Reading a nanobody's interface with a HicB antitoxin

The target is a type II toxin-antitoxin system HicB family antitoxin from Candidatus Shapirobacteria, possibly one domain of it: METKVLNYHIIITPEKLNGKTVYNAYSPTLGVADWGKTAELAISNVKEAIECHLESLNKNKEPIPVEEVSDFMIAYTSVSLTSKHTPDFI

The starting binder is a nanobody: QVQLVESGGRLVQTGGSLRLSCAASGDTSGVFIRGWFRQAPGKEREFVAAIILSSGRTYYADSVAGRFTISRDNAKNTVALQMNSLKPEDTAIYYCAAGARTSRGRADTYWGQGTQVTVSS

A model of the two together, with the target as the first chain:
């Protein structure tokens, strides 16, 4: 029996739930998400959710989506907006 | 598009029990979480309970923990809320909810029409 290590990018988004901030952790490659009271807990919970999802795919003999390290880059850019009226920022 | 239909809301006495059900239909492929919210007259909608569909992990609002139980039947695409030890404060319209990610990765929430639960003293 051989263990494979798979790496997935996780997007963390703060949300409000009953007036309290919680954190959503989401794998865009797998479409799996979970929550946590902290970002750290959200990551731990989504790891479990991912493991369950992958086990199900494997048991059903479905392909396992994988990521390559170079598939994701995060960049930051600034733009200027000039307008006569205050835009509706959402 | 996901359509959600709640059922099971009715009048019960304090201390009683009630089971709500929620059926989902349409394209549910992106749904990762199902849950229940409630809204009492004059109050904002509040979170009650949720279940993560891949892992089965459950979450509860403090006000219902130990009294309510969320469960799922993935084969029937249904979620249930077992409500025990009901109090007048539990009176509200209960909404089934589903959280999904779109192909662009944005989170969307889908809502049912609601089912009225009334707990008499």
């Amino acid at each position: 029996m051989e263990t494979k290590v798979l790496n997935y990018h996780i997007i963390i988004t703060p949300e409000k739930l009953n007036g309290k901030t919680v954190y959503n952790a989401y794998s865009p490659t797998l479409g799996v998400a979970d929550w946590g009271k902290t970002a750290e807990l959200a990551i731990s919970n989504v790891k479990e959710a991912i493991e369950c999802h992958l086990e199900s795919l494997n048991k059903n003999k479905e392909p396992i989506p994988v990521e390559e390290v170079s598939d994701f880059m995060i960049a930051y850019t600034s733009v200027s907006l000039t307008s006569k009226h205050t835009p509706d920022f959402i | 598009q996901v359509q959600l239909v709640e059922s099971g809301g009715r009048l019960v006495q304090t201390g009683g029990s009630l089971r709500l059900s929620c059926a989902a239909s349409g394209d549910t492929s992106g749904v990762f979480i199902r849950g229940w919210f409630r809204q009492a007259p004059g109050k904002e909608r509040e979170f009650v309970a949720a279940i993560i569909l891949s892992s089965g992990r459950t979450y509860y609002a403090d006000s219902v923990a130990g009294r309510f139980t969320i469960s799922r039947d993935n084969a029937k695409n249904t979620v249930a809320l077992q409500m025990n030890s009901l109090k007048p404060e539990d009176t509200a319209i209960y909404y089934c909810a589903a959280g999904a990610r779109t192909s662009r990765g944005r989170a969307d929430t889908y809502w049912g029409q609601g089912t009225q639960v009334t707990v008499s003293s």

The site spans several target strands and a neighbouring helix. The binder's CDR2 faces target D34 and W35, along with N45, E48 and A49 on the helix. CDR1 meets target A33 and W35, CDR3 reaches N24 and Y26, and the framework touches L17, N18 and K20. Numbering runs sequentially along each chain, with no antibody scheme.

All structures and outcomes here are computed, and none has been measured in the lab. Every mutation is in the binder, and each mutant is built on and compared with the best design so far.

Does G105N make the binder bind better? Binder G105, in CDR3, has no steady contact with the target.

Prediction: Yes, binding goes up, and G105N is kept. The asparagine has no steady contact either. Elsewhere, binder F32 trades target A33 for G31, V32 and H53, and binder R101 loses its hydrogen bond to target N24. The benefit may be indirect, since replacing glycine restricts a loop's flexibility.

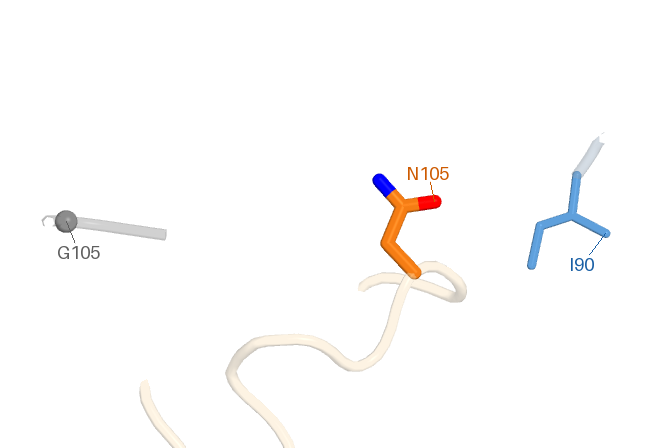
G105N near target I90, with the old binder laid onto the new pose; close-ups show old side chains in gray, new ones in orange and target residues in blue. Dashes in these pictures mark polar contacts in a single prediction; a bond that most other predictions lack is treated as absent in the text.

Does Y59W improve, impair or maintain binding? Binder Y59, in CDR2, lies against target D34 and W35, hydrogen bonding to D34 and the backbone of W35.

Prediction: It likely impairs binding. The pose shifts, and tryptophan touches target W35 and G36 but makes neither hydrogen bond. The larger ring probably cannot supply tyrosine's polar contacts here.

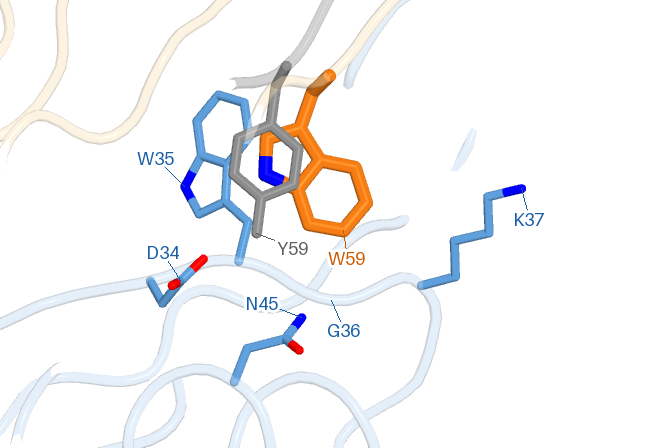
Y59W with target D34, W35, G36, K37 and N45.

In which direction does I33T+I52R push binding? Binder I33, in CDR1, rests on target A33 and W35, while I52, in CDR2, rests on target D34.

Prediction: Sharply downward. The model cannot place the binder with confidence. Arginine might seem a natural partner for D34, but it may be too long for this space, and threonine offers less nonpolar surface than isoleucine. Either change could be responsible.

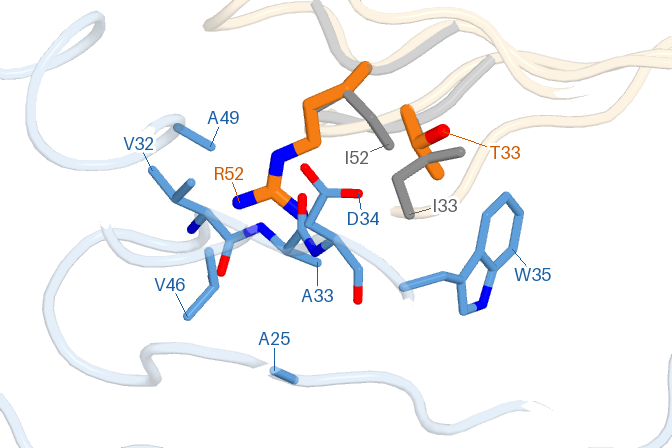
I33T+I52R laid onto the earlier design's pose, near target A33, D34 and W35.

Does I33V alone strengthen binding? It removes one carbon from the binder side chain touching target A33 and W35.

Prediction: No, binding stays about the same, and the isoleucine stays. Valine keeps target W35 and loses A33, suggesting that W35 is the more important partner.

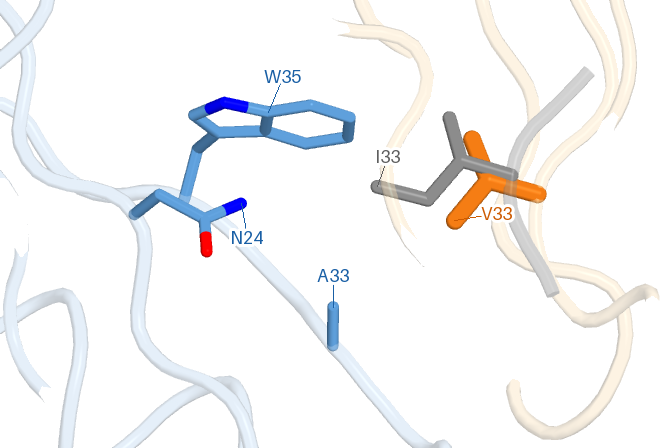
I33V with target N24, A33 and W35.

Does T102N help, hurt or preserve binding? Binder T102, in CDR3, leans on target W35.

Prediction: It likely hurts. Asparagine finds no steady contact. Binder N105 gains a hydrogen bond to target Y26, and binder F32 returns to target A33, leaving its three newer partners. The more polar side chain plausibly makes a poorer neighbour for W35's ring.

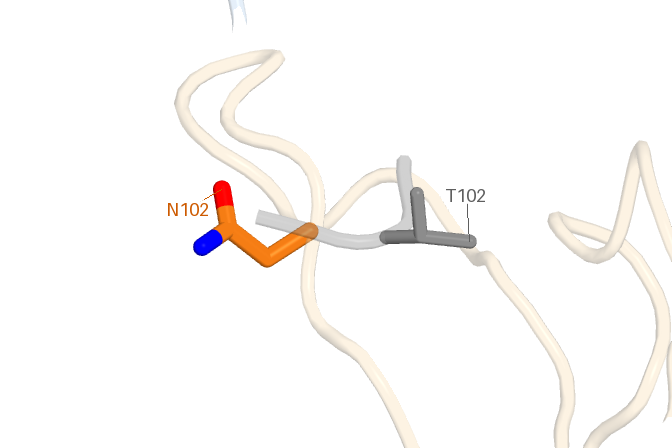
T102N, with the old binder laid onto the new pose and no target residue near enough to draw.

Which way does S54I+Y59L move binding? Binder S54, in CDR2, hydrogen bonds to the backbone of target A49 and touches H53. Binder Y59 bonds to target D34 and W35.

Prediction: Steeply downward. I54 still touches target H53 and L59 still touches W35, but the hydrogen bonds at both positions vanish, and CDR3 loses contacts with target N24 and Y26. Nonpolar contact apparently cannot replace those bonds, though the two mutations' effects cannot be separated.

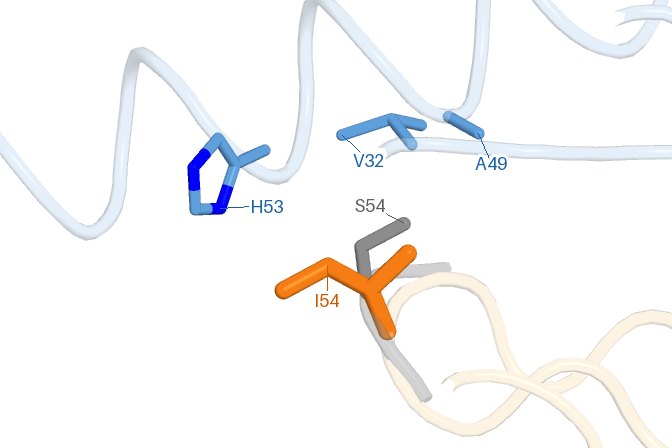
S54I with target V32, A49 and H53.

Does A50M make the binder bind better? Binder A50, in CDR2, sits against target W35.

Prediction: No, binding is about unchanged, and the alanine stays. Methionine touches the same tryptophan and gains no other partner. There seems to be room for a longer side chain but little reward.

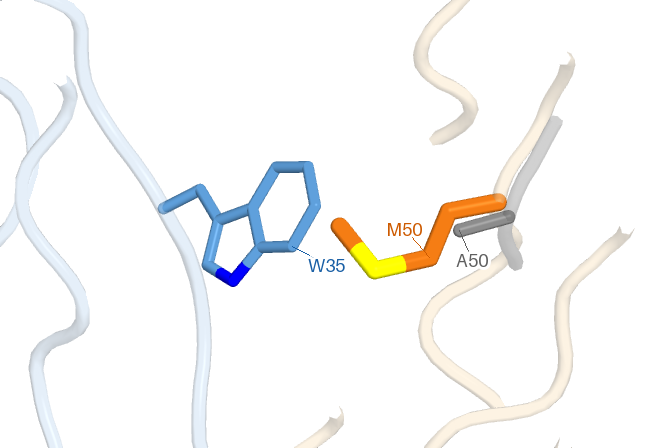
A50M with target W35.

Does S55R improve, impair or maintain binding? Binder S55, in CDR2, touches A49 on the target helix.

Prediction: It likely impairs binding severely. No reliable pose emerges, so there are no contacts to read. Despite the nearby acidic target residues D34 and E48, arginine may simply be too bulky this close to the helix.

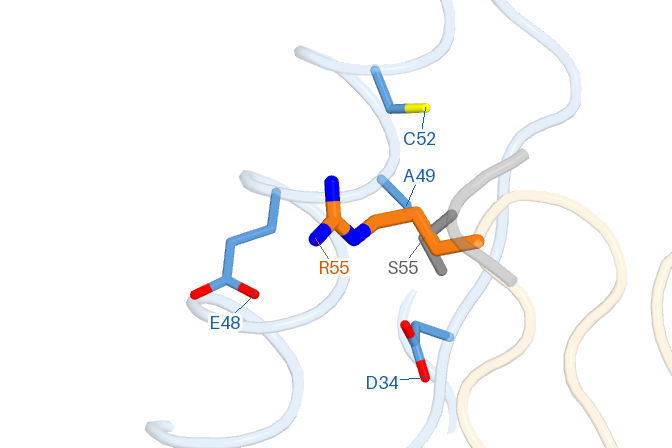
S55R with target D34, E48, A49 and C52.

In which direction does R101N+T102P push binding? In the binder's CDR3, R101 touches target N24 and T102 touches target W35.

Prediction: Upward, and both mutations join G105N. N101 keeps target N24 and adds a hydrogen bond to E15. P102 holds the contact with W35 that asparagine lost, and its ring may stiffen the loop. Both are plausible benefits, but neither mutation is tested alone.

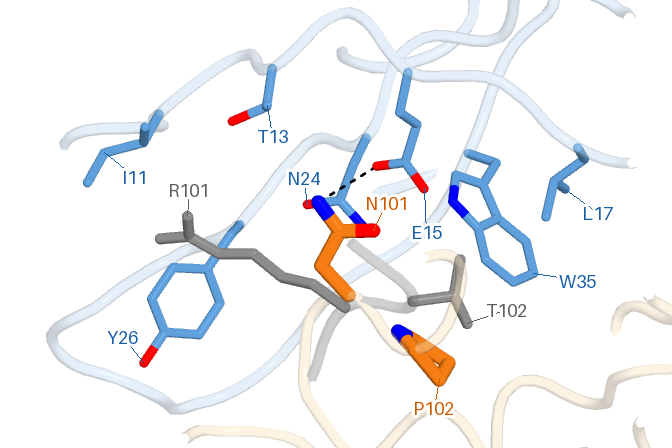
R101N+T102P with target residues including E15, N24, Y26 and W35.

Does Y59W strengthen binding alongside this altered CDR3? Binder Y59 still hydrogen bonds to target D34 and the W35 backbone.

Prediction: No, it binds far worse. Tryptophan spreads over target V22, W35, G36 and K37, but again makes neither bond. Binder S54 also loses its hold on target A49 and H53. Touching more residues does not seem to repay the lost polar contacts.

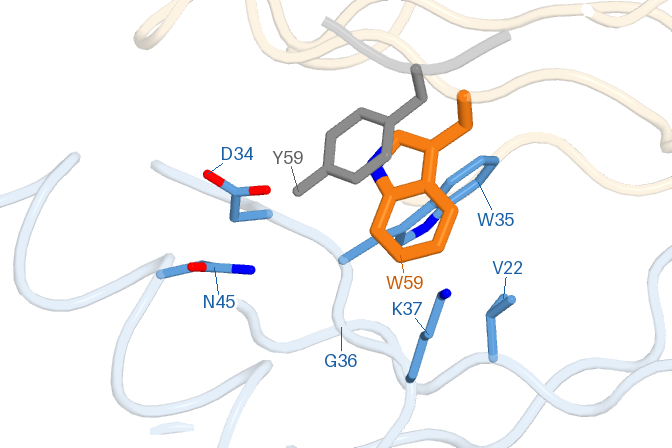
Y59W with target V22, D34, W35, G36, K37 and N45.

Does Y59N help, hurt or preserve binding? It puts a small polar side chain in place of the binder ring lying against target D34 and W35.

Prediction: It likely hurts badly. The model finds no trustworthy pose. Asparagine can form hydrogen bonds but lacks tyrosine's reach and flat surface. Together with the tryptophan and leucine mutants, this suggests the position needs both the ring and a well-placed hydroxyl.

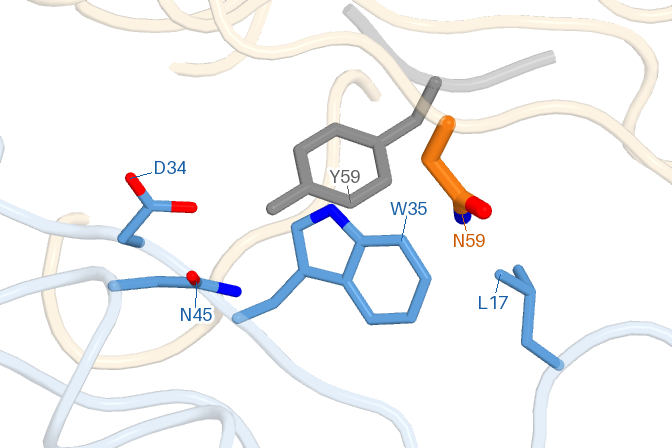
Y59N with target L17, D34, W35 and N45.

Which way does R57N move binding? Binder R57, in CDR2, forms salt bridges with target D34 and E48 and a hydrogen bond with N45.

Prediction: Far downward. Asparagine only grazes target D34 and E48, and binder F32 loses target H53. A short, neutral side chain presumably cannot stand in for a long, positive one bridging two acids.

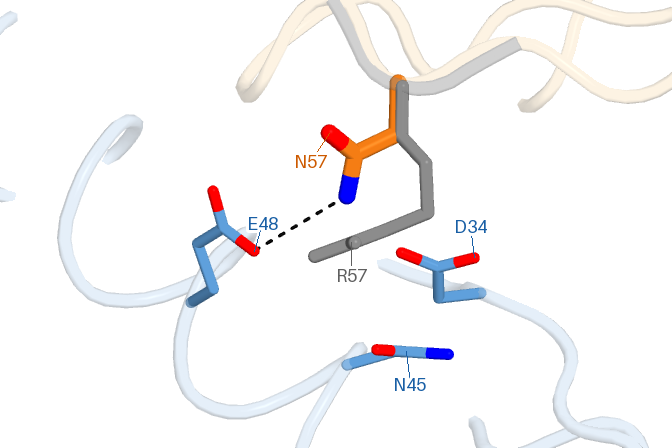
R57N with target D34, N45 and E48.

Does N105P make the binder bind better? Binder N105 just brushes target I90.

Prediction: No, binding stays about level, and the asparagine remains. Proline has no steady target contact. This fits the idea that the earlier gain came from replacing a flexible glycine, though the contacts cannot confirm it.

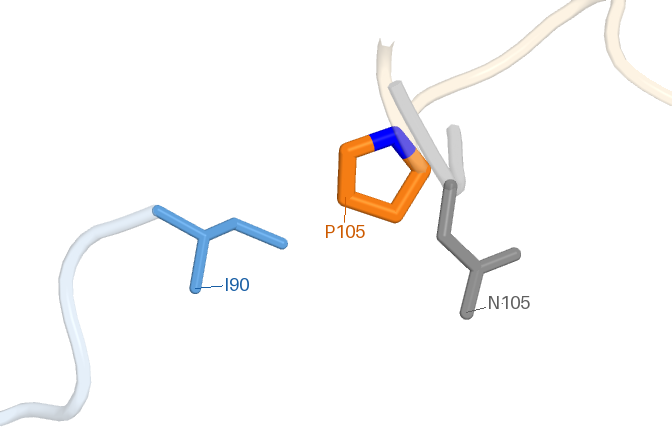
N105P with target I90.

Does F32A improve, impair or maintain binding? Binder F32, in CDR1, touches target G31, V32 and H53.

Prediction: It likely improves binding, and F32A is carried forward. Alanine touches target V32 and A33, giving up G31 and H53. The phenylalanine changed partners between mutants, so it may never have fitted snugly, and a methyl group may sit more easily against this strand.

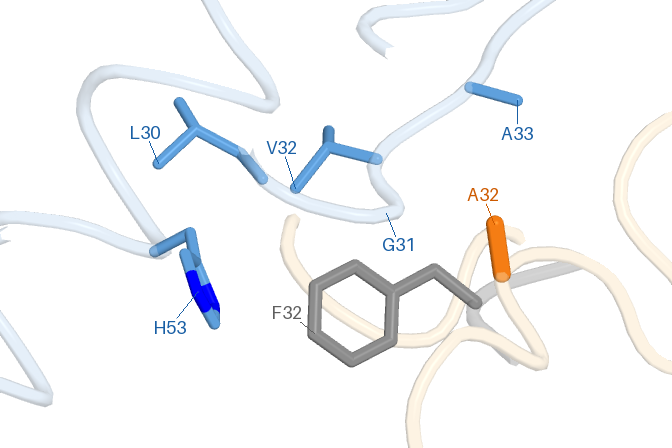
F32A with target L30, G31, V32, A33 and H53.

In which direction does I33R+S54A push binding? Binder I33 touches target A33 and W35, while binder S54 bonds to the target A49 backbone and touches H53.

Prediction: Strongly downward. R33 hydrogen bonds to target N24 but leaves A33 and W35, and A54 merely skims target V32. Binder A100 loses its backbone bond to target N24, and P102 loses W35. Disrupted packing around the tryptophan and the missing serine hydroxyl could each contribute.

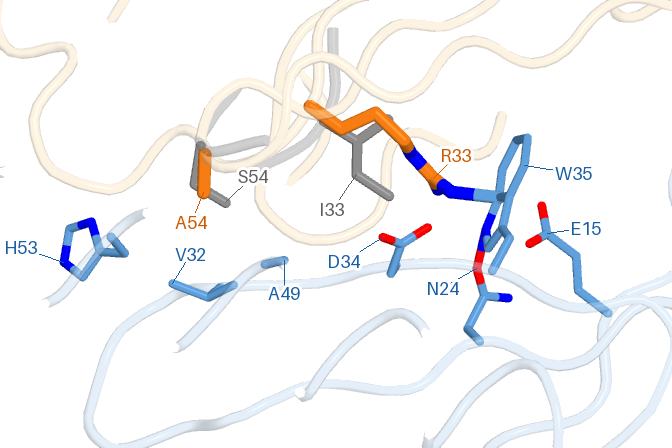
I33R+S54A with target residues including N24, V32, W35, A49 and H53.

Does A32Y+S55G strengthen binding? Binder A32 touches target V32 and A33, and binder S55 now touches target A49 and C52.

Prediction: No, it binds worse. Tyrosine reaches target Y26, G31 and V32 but loses A33, while glycine keeps only a faint contact with C52. The result fits a preference for a small residue at binder position 32, but losing the serine could also explain it.

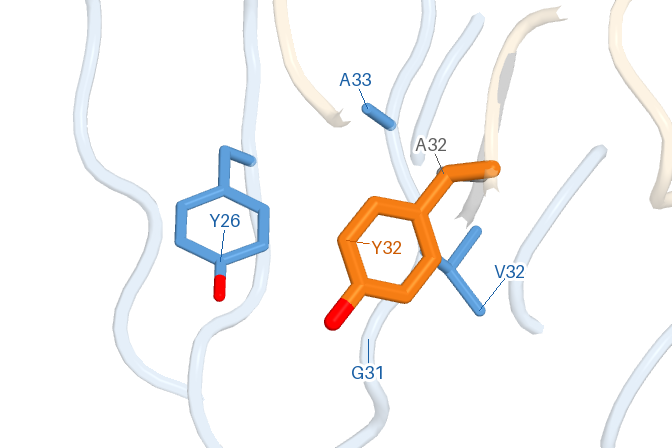
A32Y with target Y26, G31, V32 and A33.

The best design overall is F32A+R101N+T102P+G105N. It is predicted to bind far better than the starting nanobody, with moderate confidence in the modelled interface: QVQLVESGGRLVQTGGSLRLSCAASGDTSGVAIRGWFRQAPGKEREFVAAIILSSGRTYYADSVAGRFTISRDNAKNTVALQMNSLKPEDTAIYYCAAGANPSRNRADTYWGQGTQVTVSS

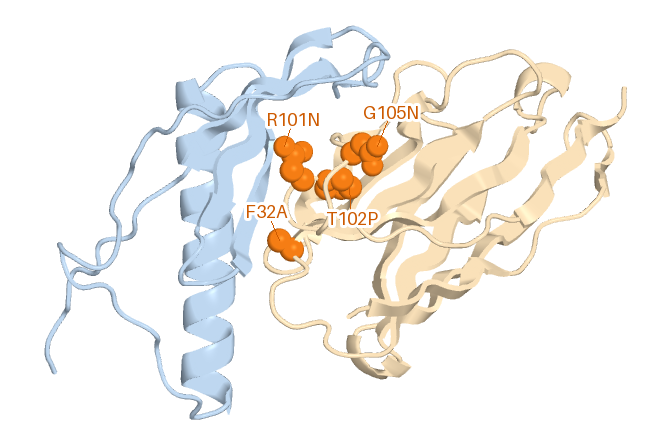
The final complex, with the target pale blue, the binder pale orange and side chains that differ from the start as orange spheres.

What does this target want from a binder? The predictions favor a polar anchor in CDR2: arginine at 57 to bridge target D34 and E48, and tyrosine at 59 to bond with D34 and the W35 backbone. They also favor small serines at binder 54 and 55 against the helix, although 54 is only changed in pairs.

Around target W35, they favor nonpolar surfaces: isoleucine or valine at binder 33, alanine or methionine at 50, and proline at 102, paired with an asparagine at 101 that reaches target E15. Alanine is preferred to phenylalanine at binder 32, and asparagine or proline to glycine at 105. Framework F47, against target L17 and W35, and D62, salt bridged to target K20, complete the interface but are untested.

The predictions argue against replacing binder R57 or Y59, putting asparagine at 102 or putting arginine at 55. Arginine at 33 or 52 is also suspect, though each appears only in a double mutant. On this surface, keeping well-placed hydrogen bonds and salt bridges appears to matter more than adding bulk.